Student: What chemical problem does this site pose?

Tutor: The target, a putative quinol monooxygenase from Stappia, presents helices and strands where nonpolar side chains lie beside charged ones. A nanobody must cover the greasy surface while accommodating polar groups that would otherwise face water. All structures and outcomes here are computed, not measured.

Student: Here are the sequences, each numbered sequentially rather than by an antibody scheme.

Target: MTARPVPAPSPIPVEAPLPYTLVNIFTPTGGTADRLLDVQMQEMARMNEAAAEAGWLGNEVYWASDSSCLVVITRFTDAMAAANWRATPDFAAHLERIAPLIARVDSIPVELIASHSAQRG

Starting nanobody: EVQLVESGGGLVQPGGSLRLSCAASGFTFSDYDMAWFRQAPGKEREGVSGIDTSVGVTYYADSVKGRFTISSDNAKNTVYLQMNSLRPEDTAVYYCARVAFVTGFGLSPLFAKYWGKGTLVTVSS

The predicted pose of the binder on its target:
Amino acid sequence: MTARPVPAPSPIPVEAPLPYTLVNIFTPTGGTADRLLDVQMQEMARMNEAAAEAGWLGNEVYWASDSSCLVVITRFTDAMAAANWRATPDFAAHLERIAPLIARVDSIPVELIASHSAQRG
Amino acid sequence: EVQLVESGGGLVQPGGSLRLSCAASGFTFSDYDMAWFRQAPGKEREGVSGIDTSVGVTYYADSVKGRFTISSDNAKNTVYLQMNSLRPEDTAVYYCARVAFVTGFGLSPLFAKYWGKGTLVTVSS
Repeated sequence: MTARPVPAPSPIPVEAPLPYTLVNIFTPTGGTADRLLDVQMQEMARMNEAAAEAGWLGNEVYWASDSSCLVVITRFTDAMAAANWRATPDFAAHLERIAPLIARVDSIPVELIASHSAQRG
Repeated sequence: EVQLVESGGGLVQPGGSLRLSCAASGFTFSDYDMAWFRQAPGKEREGVSGIDTSVGVTYYADSVKGRFTISSDNAKNTVYLQMNSLRPEDTAVYYCARVAFVTGFGLSPLFAKYWGKGTLVTVSS
């Protein structure tokens, strides 16, 4: 049997609809950073199915390297999906659970301007 | 620099009307949600009304539903609060804010990163 050829990498499709992307920045209240992360993880597990049904596409969760904030990059099918999700009781319950742990939250809509990838081999 | 400038406050009798305006600058207005908060003497700042400027979802506190109307004019980077049927308990300094998001269930000062300096509304006989 001959070895199977390695498939060429597929180009990233440029025709796919661009998601509506938000960079959410949560500033913890003093001493709550680890708990904020734990609650965020628990809440994603709790809300995942309902959020996905409303058009949520997923998120990526980061700490700032100085621990000053939790950065959540979240994506929706469009702006209406995000607005509709924010109108649900599940989202309201989420805000109630995180509110004691944060000093503020900011939400910044962003647009993909460019995507660059290193190429190897 | 983000700037939010309120105007339209004043003295009005019970049952009267006022229209507040908030002129915004320093950011892409249609990308961000806007809200009105108020603070009466000796009380905490509370959410009054909010609007998602891109899709038009609105929020109203129960105490103002049916009397207040929030709207935006994206061409003028301005959000408005039409206040009708004013009551003495509406007396407060009213603040415009840029908020992280508007929901149908609540509006917390924790959502506001930028605030105006406020405009005083006094409802008195």

Taking this nanobody as the baseline, what does K113D do in CDR3?

Tutor: Predicted binding is reduced. The binder's Lys113 forms a salt bridge with the target's Asp106, whereas the mutant has no reliable pose. Replacing attraction with a short, like-charged side chain may be responsible.

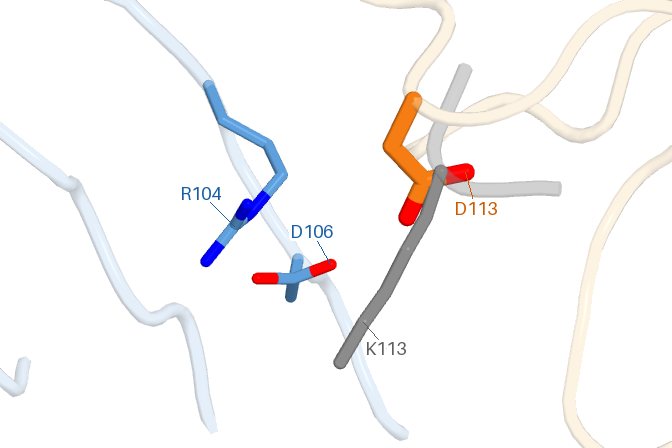
K113D beside target Arg104 and Asp106, with the old side chain gray, the new one orange and target residues blue. These views use one predicted model apiece and draw its polar contacts as dashes; some don't hold up in repeat predictions, and the text doesn't count them.

Student: What about D31S in CDR1, with F105Y and K113E in CDR3?

Tutor: The combination is computed to be favorable and becomes the baseline. Ser31 only grazes target Pro109, which Asp31 rested against. Tyr105 keeps the phenylalanine's contacts with target Ala87, Thr88, Pro89 and Ala92. Glu113 gives up the salt bridge but lies against Asp106, despite their like charges, and hydrogen-bonds to the target's Ser107 backbone. No single mutation can take the credit.

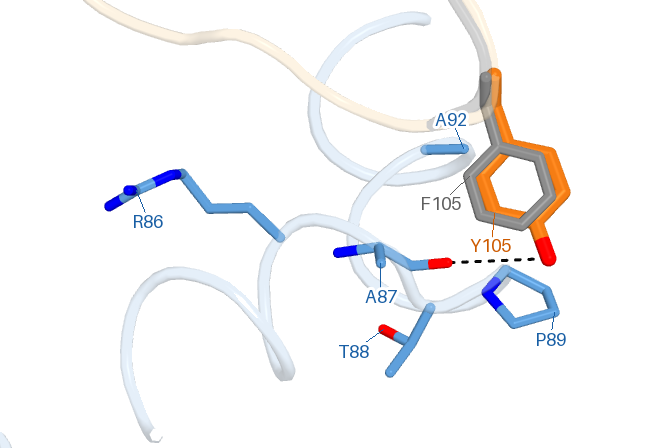
F105Y among target Arg86, Ala87, Thr88, Pro89 and Ala92.

Student: And L110W, also in CDR3?

Tutor: Predicted binding is unchanged, so leucine stays. Leu110 touches target Ala99; tryptophan also reaches Leu95, Ile98, Ile102 and Val105, keeping a backbone hydrogen bond to Val105. However, binder Ala100 loses target Ser107 and binder Phe111 loses Val105, which perhaps cancels the gain.

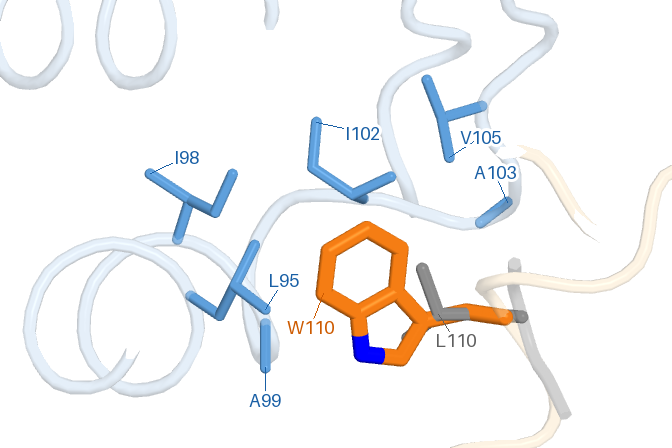
L110W with target Leu95, Ile98, Ala99, Ile102 and Val105.

Student: How does Y105L fare?

Tutor: Predicted affinity holds about level, and the baseline keeps tyrosine. Leucine leaves target Ala87 and Thr88 but still covers Pro89 and Ala92, suggesting that this patch needs no aromatic ring.

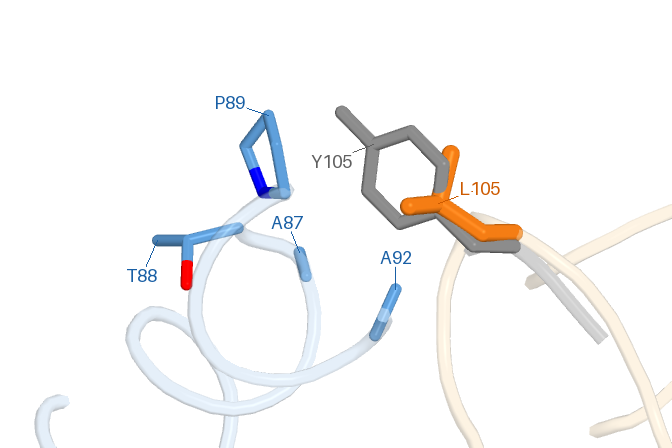
Y105L beside target Ala87, Thr88, Pro89 and Ala92.

Student: Suppose F101H, F111W and E113D come together in CDR3.

Tutor: They are predicted to destabilize the complex and are dropped. Phe101 nestles among target Asn24, Arg86, Phe91 and Val105; the more polar histidine makes only a backbone hydrogen bond to Arg86. Trp111 adds target Ala99 and Ile102 to the phenylalanine's Leu95 and Val105, while Asp113 loses steady contact. The pose also shifts, so blame is hard to assign.

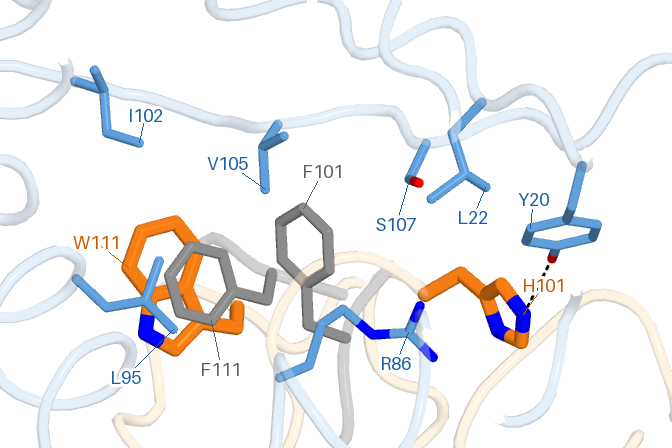
F101H and F111W with target Arg86, Leu95, Ile102 and Val105.

Student: What does T103E do in that loop?

Tutor: Predicted affinity rises, making this mutant the baseline. Thr103 lies against target Arg86 and Phe91, and the longer glutamate also reaches Leu95. Binder Gly104 gains a backbone hydrogen bond with Arg86, though Ala100 loses target Ser107 and Phe101 loses target Val105. Glu103 forms no salt bridge here, so reach and backbone placement seem likelier explanations than charge pairing.

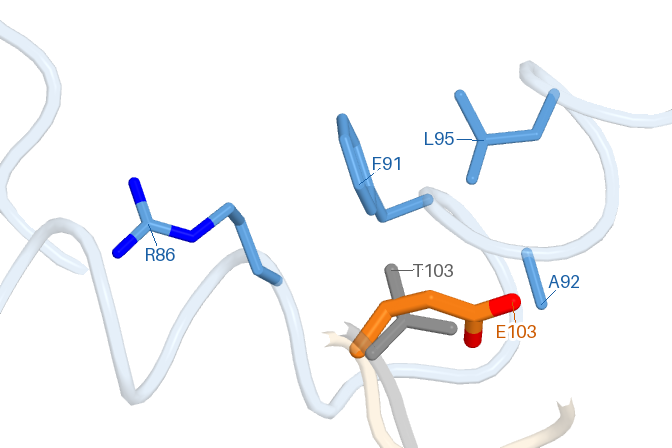
T103E among target Arg86, Phe91, Ala92 and Leu95.

Student: And L110V?

Tutor: It is computed to be unfavorable, so leucine remains. Both residues touch target Ala99 and Ile102. Binder Phe101 and Glu103 gain contacts, but Gly104 loses its bond to Arg86. The shorter, branched valine may seat the loop differently.

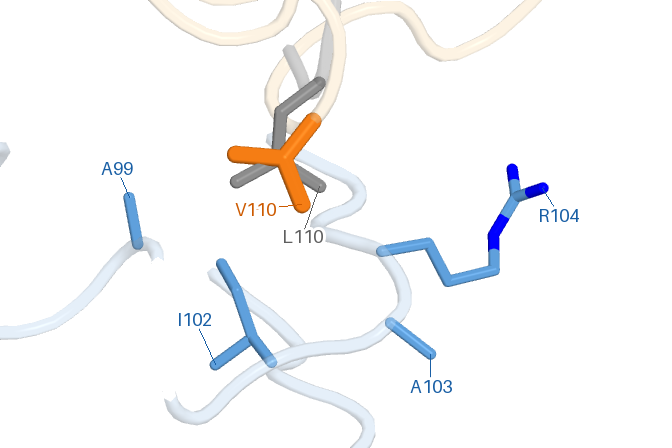
L110V near target Ala99, Ile102, Ala103 and Arg104.

Student: What happens with E113Q?

Tutor: Predicted affinity falls, and glutamate is kept. Glutamine removes the like charge beside target Asp106, but loses the Ser107 hydrogen bond and merely brushes the strand. A carboxylate accepts hydrogen bonds better than an amide, which may outweigh the repulsion.

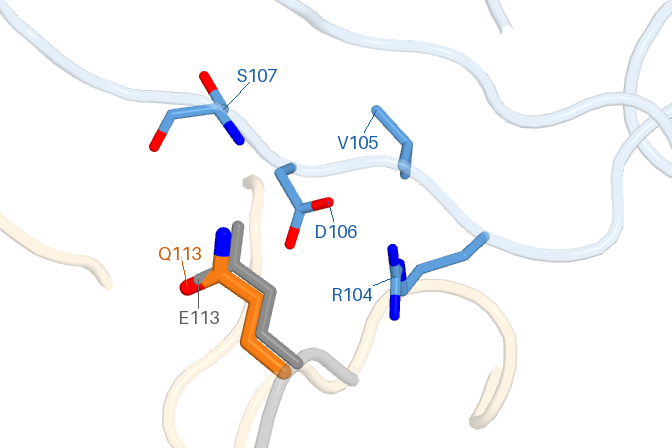
E113Q along target Arg104, Val105, Asp106 and Ser107.

Student: How about V55R in CDR2, with Y105W and E113G?

Tutor: Predicted binding is greatly reduced, and the baseline stands. Val55 covers target Ala79 and Met80, whereas charged arginine finds no steady partner. Trp105 leaves the Pro89 patch for target Leu95, and Gly113 scarcely meets Asp106. Binder Glu103 gains a salt bridge to Arg86 as binder Asp52 loses its own. With so much rearranged, the cause cannot be isolated.

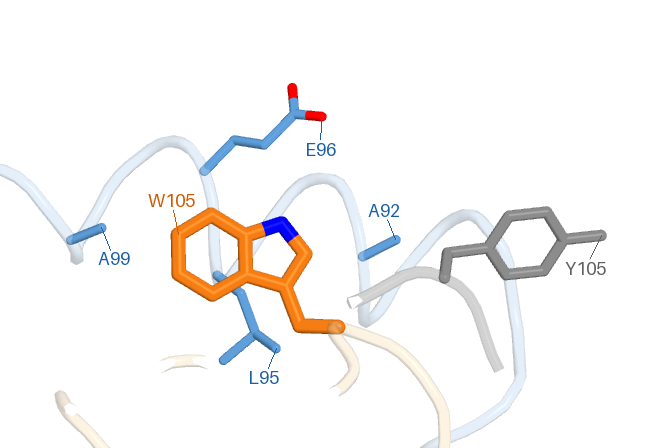
Y105W near target Ala92, Leu95, Glu96 and Ala99, with the old binder laid onto the new pose.

Student: And E113Y?

Tutor: It is predicted to destabilize the complex, so Glu113 stays. Tyrosine trades Asp106 and Ser107 for target Arg104 and Val105, hydrogen-bonding to the latter's backbone. CDR2 gains contacts, but binder Tyr32, Ala100 and Glu103 lose theirs with target Pro109, Val105 and Arg86, respectively. A bond elsewhere on the strand apparently does not compensate.

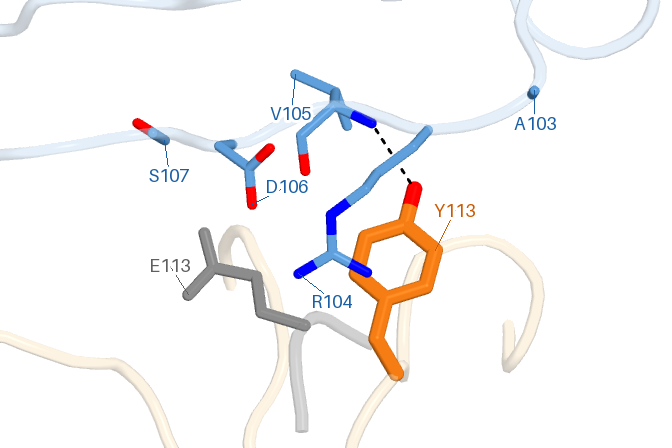
E113Y along target Arg104, Val105, Asp106 and Ser107.

Student: What does Y105G do?

Tutor: Predicted affinity falls sharply, and tyrosine is retained. Glycine abandons target Ala87, Thr88 and Pro89 and hardly reaches Ala92, although binder Asp33 gains a salt bridge to Arg86. Since leucine is tolerated, this position seems to need nonpolar bulk; glycine may also loosen the loop.

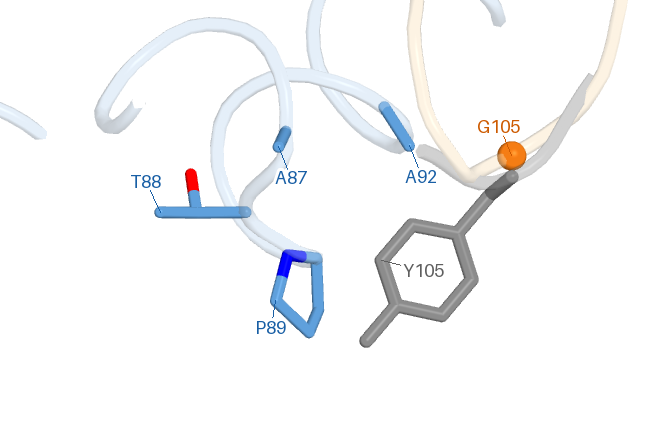
Y105G beside target Ala87, Thr88, Pro89 and Ala92.

Student: What about F101I?

Tutor: That is computed to be strongly unfavorable and is set aside. In the baseline, Phe101 fits against target Arg86, Phe91 and Leu95; with isoleucine, no dependable pose emerges. Both are hydrophobic, so the ring's size and flatness probably matter.

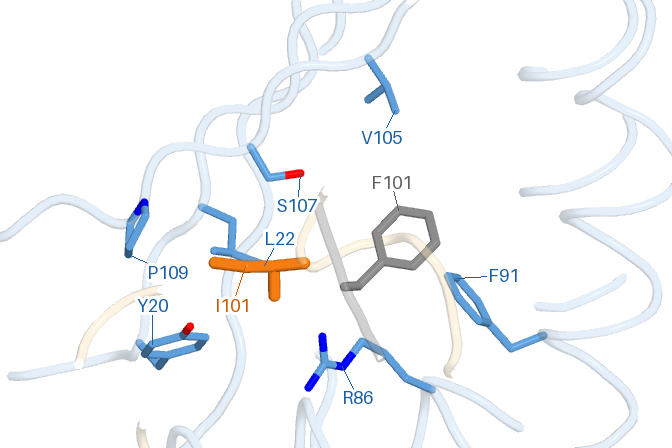
F101I with target Tyr20, Leu22, Arg86, Phe91 and Val105.

Student: And G104L, further along CDR3?

Tutor: Predicted binding is severely reduced, so glycine stays. Gly104 bonds backbone to backbone with target Arg86, and the mutant's placement is uncertain. Leucine may crowd that close approach or disfavor a turn that glycine adopts easily.

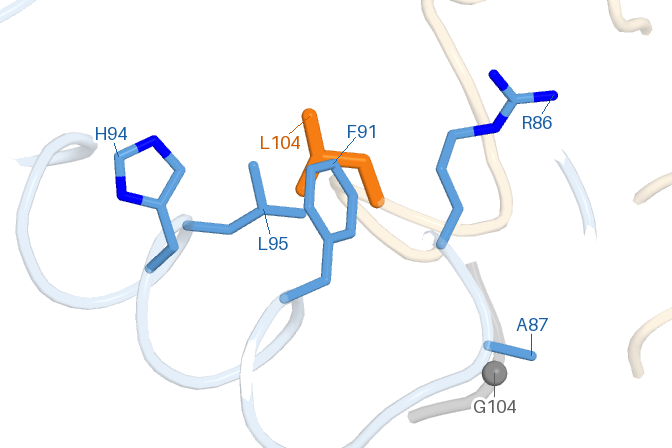
G104L near target Arg86, Ala87, Phe91 and Leu95, with the mutant laid onto the baseline's pose.

Student: How does F111Y fare?

Tutor: It is predicted to stabilize the complex and is carried forward. The ring keeps target Leu95 and Val105, adds Ile102, and now hydrogen-bonds to Leu95's backbone. The added hydroxyl plausibly anchors it without sacrificing nonpolar contact. Meanwhile, binder Phe101 regains target Asn24 and Val105, and Glu103 trades Arg86 for Ala92.

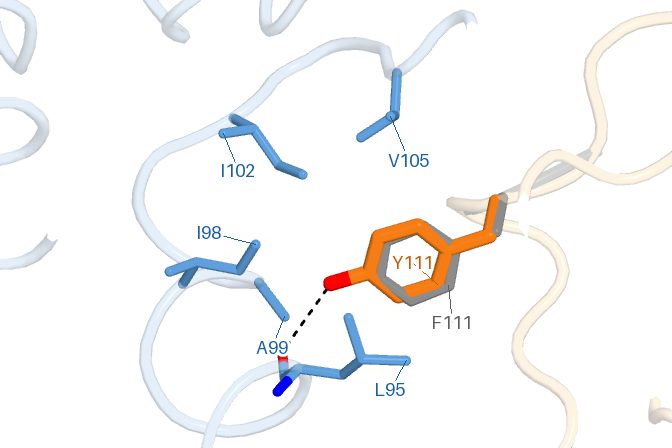
F111Y among target Leu95, Ile98, Ala99, Ile102 and Val105.

Student: Consider Y32I, V55F and V102E, one in each CDR.

Tutor: Predicted affinity falls steeply, and none is kept. In the baseline, Tyr32 rests on target Pro109, Val55 covers Ala79 and Met80, and Val102 skims Arg86. The mutant has no trustworthy pose, so contacts cannot show which mutation is responsible.

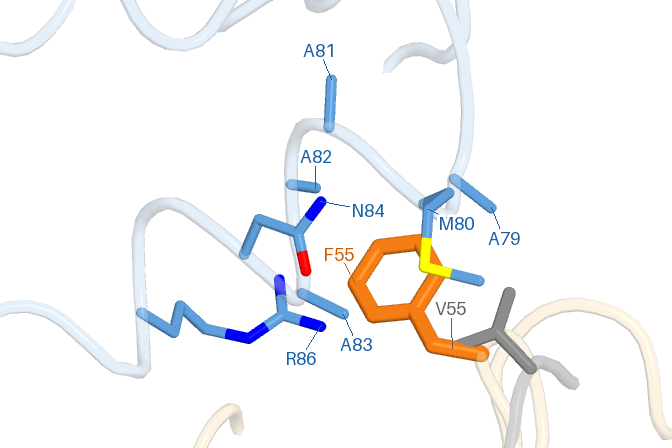
V55F near target Ala79, Met80, Ala83 and Arg86, with the mutant laid onto the baseline's pose.

Student: And F101L, G104Q and Y105S?

Tutor: Together they are computed to be highly unfavorable, leaving the baseline in place. Leu101 keeps target Phe91 and Leu95 but loses Asn24, Arg86 and Val105. Gln104 touches Ala87 instead of bonding to Arg86, and little Ser105 leaves Thr88 and Pro89 and only grazes Ala92. Binder Tyr111 also loses its hydrogen bond. This fits the earlier single mutants, though the shares of blame are unknown.

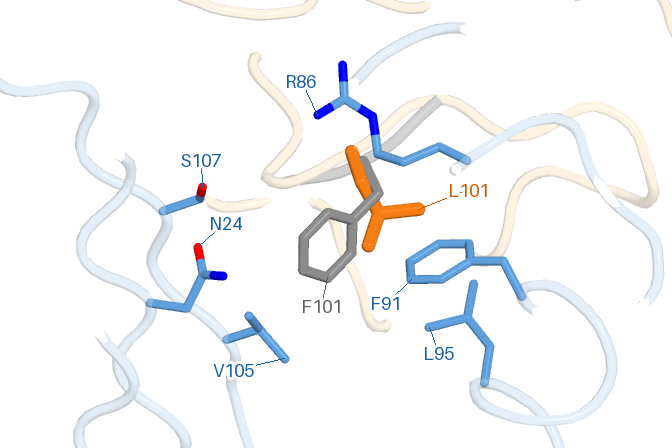
F101L with target Asn24, Arg86, Phe91, Leu95 and Val105.

Student: Which design is best overall?

Tutor: The one carrying D31S, T103E, F105Y, F111Y and K113E. Its predicted binding is greatly improved over the start, and its interface is modelled with confidence.

Final nanobody: EVQLVESGGGLVQPGGSLRLSCAASGFTFSSYDMAWFRQAPGKEREGVSGIDTSVGVTYYADSVKGRFTISSDNAKNTVYLQMNSLRPEDTAVYYCARVAFVEGYGLSPLYAEYWGKGTLVTVSS

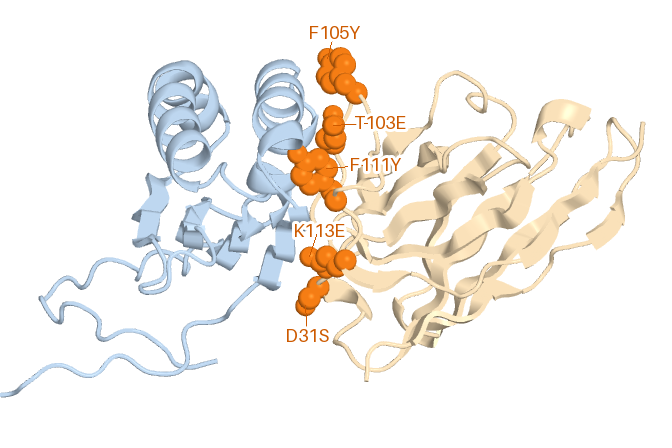
The whole final complex, with the target pale blue, the binder pale orange and side chains that differ from the start as orange spheres.

Student: So what does this target want from a binder?

Tutor: The predictions favor a CDR3 that covers the nonpolar surface around target Phe91, Leu95 and Val105 while hydrogen-bonding to the target's backbone. On the binder, that means phenylalanine at 101, glutamate's reach at 103, glycine at 104 and tyrosine at 111. Position 105 suits tyrosine or leucine over target Pro89 and Ala92, 110 suits leucine or tryptophan, and 113 suits glutamate reaching target Ser107. Around this core, binder Asp33 and Asp52 pair with target Arg86, Val55 covers Ala79 and Met80, and Tyr32 rests on Pro109.

The predictions argue against an aliphatic replacement at 101, bulk at 104, stripping the side chain from 105, shortening 110 to valine, and aspartate, glutamine or tyrosine at 113. They also caution against judging a mutation by its own charge or added contacts, because its neighbors' contacts change too.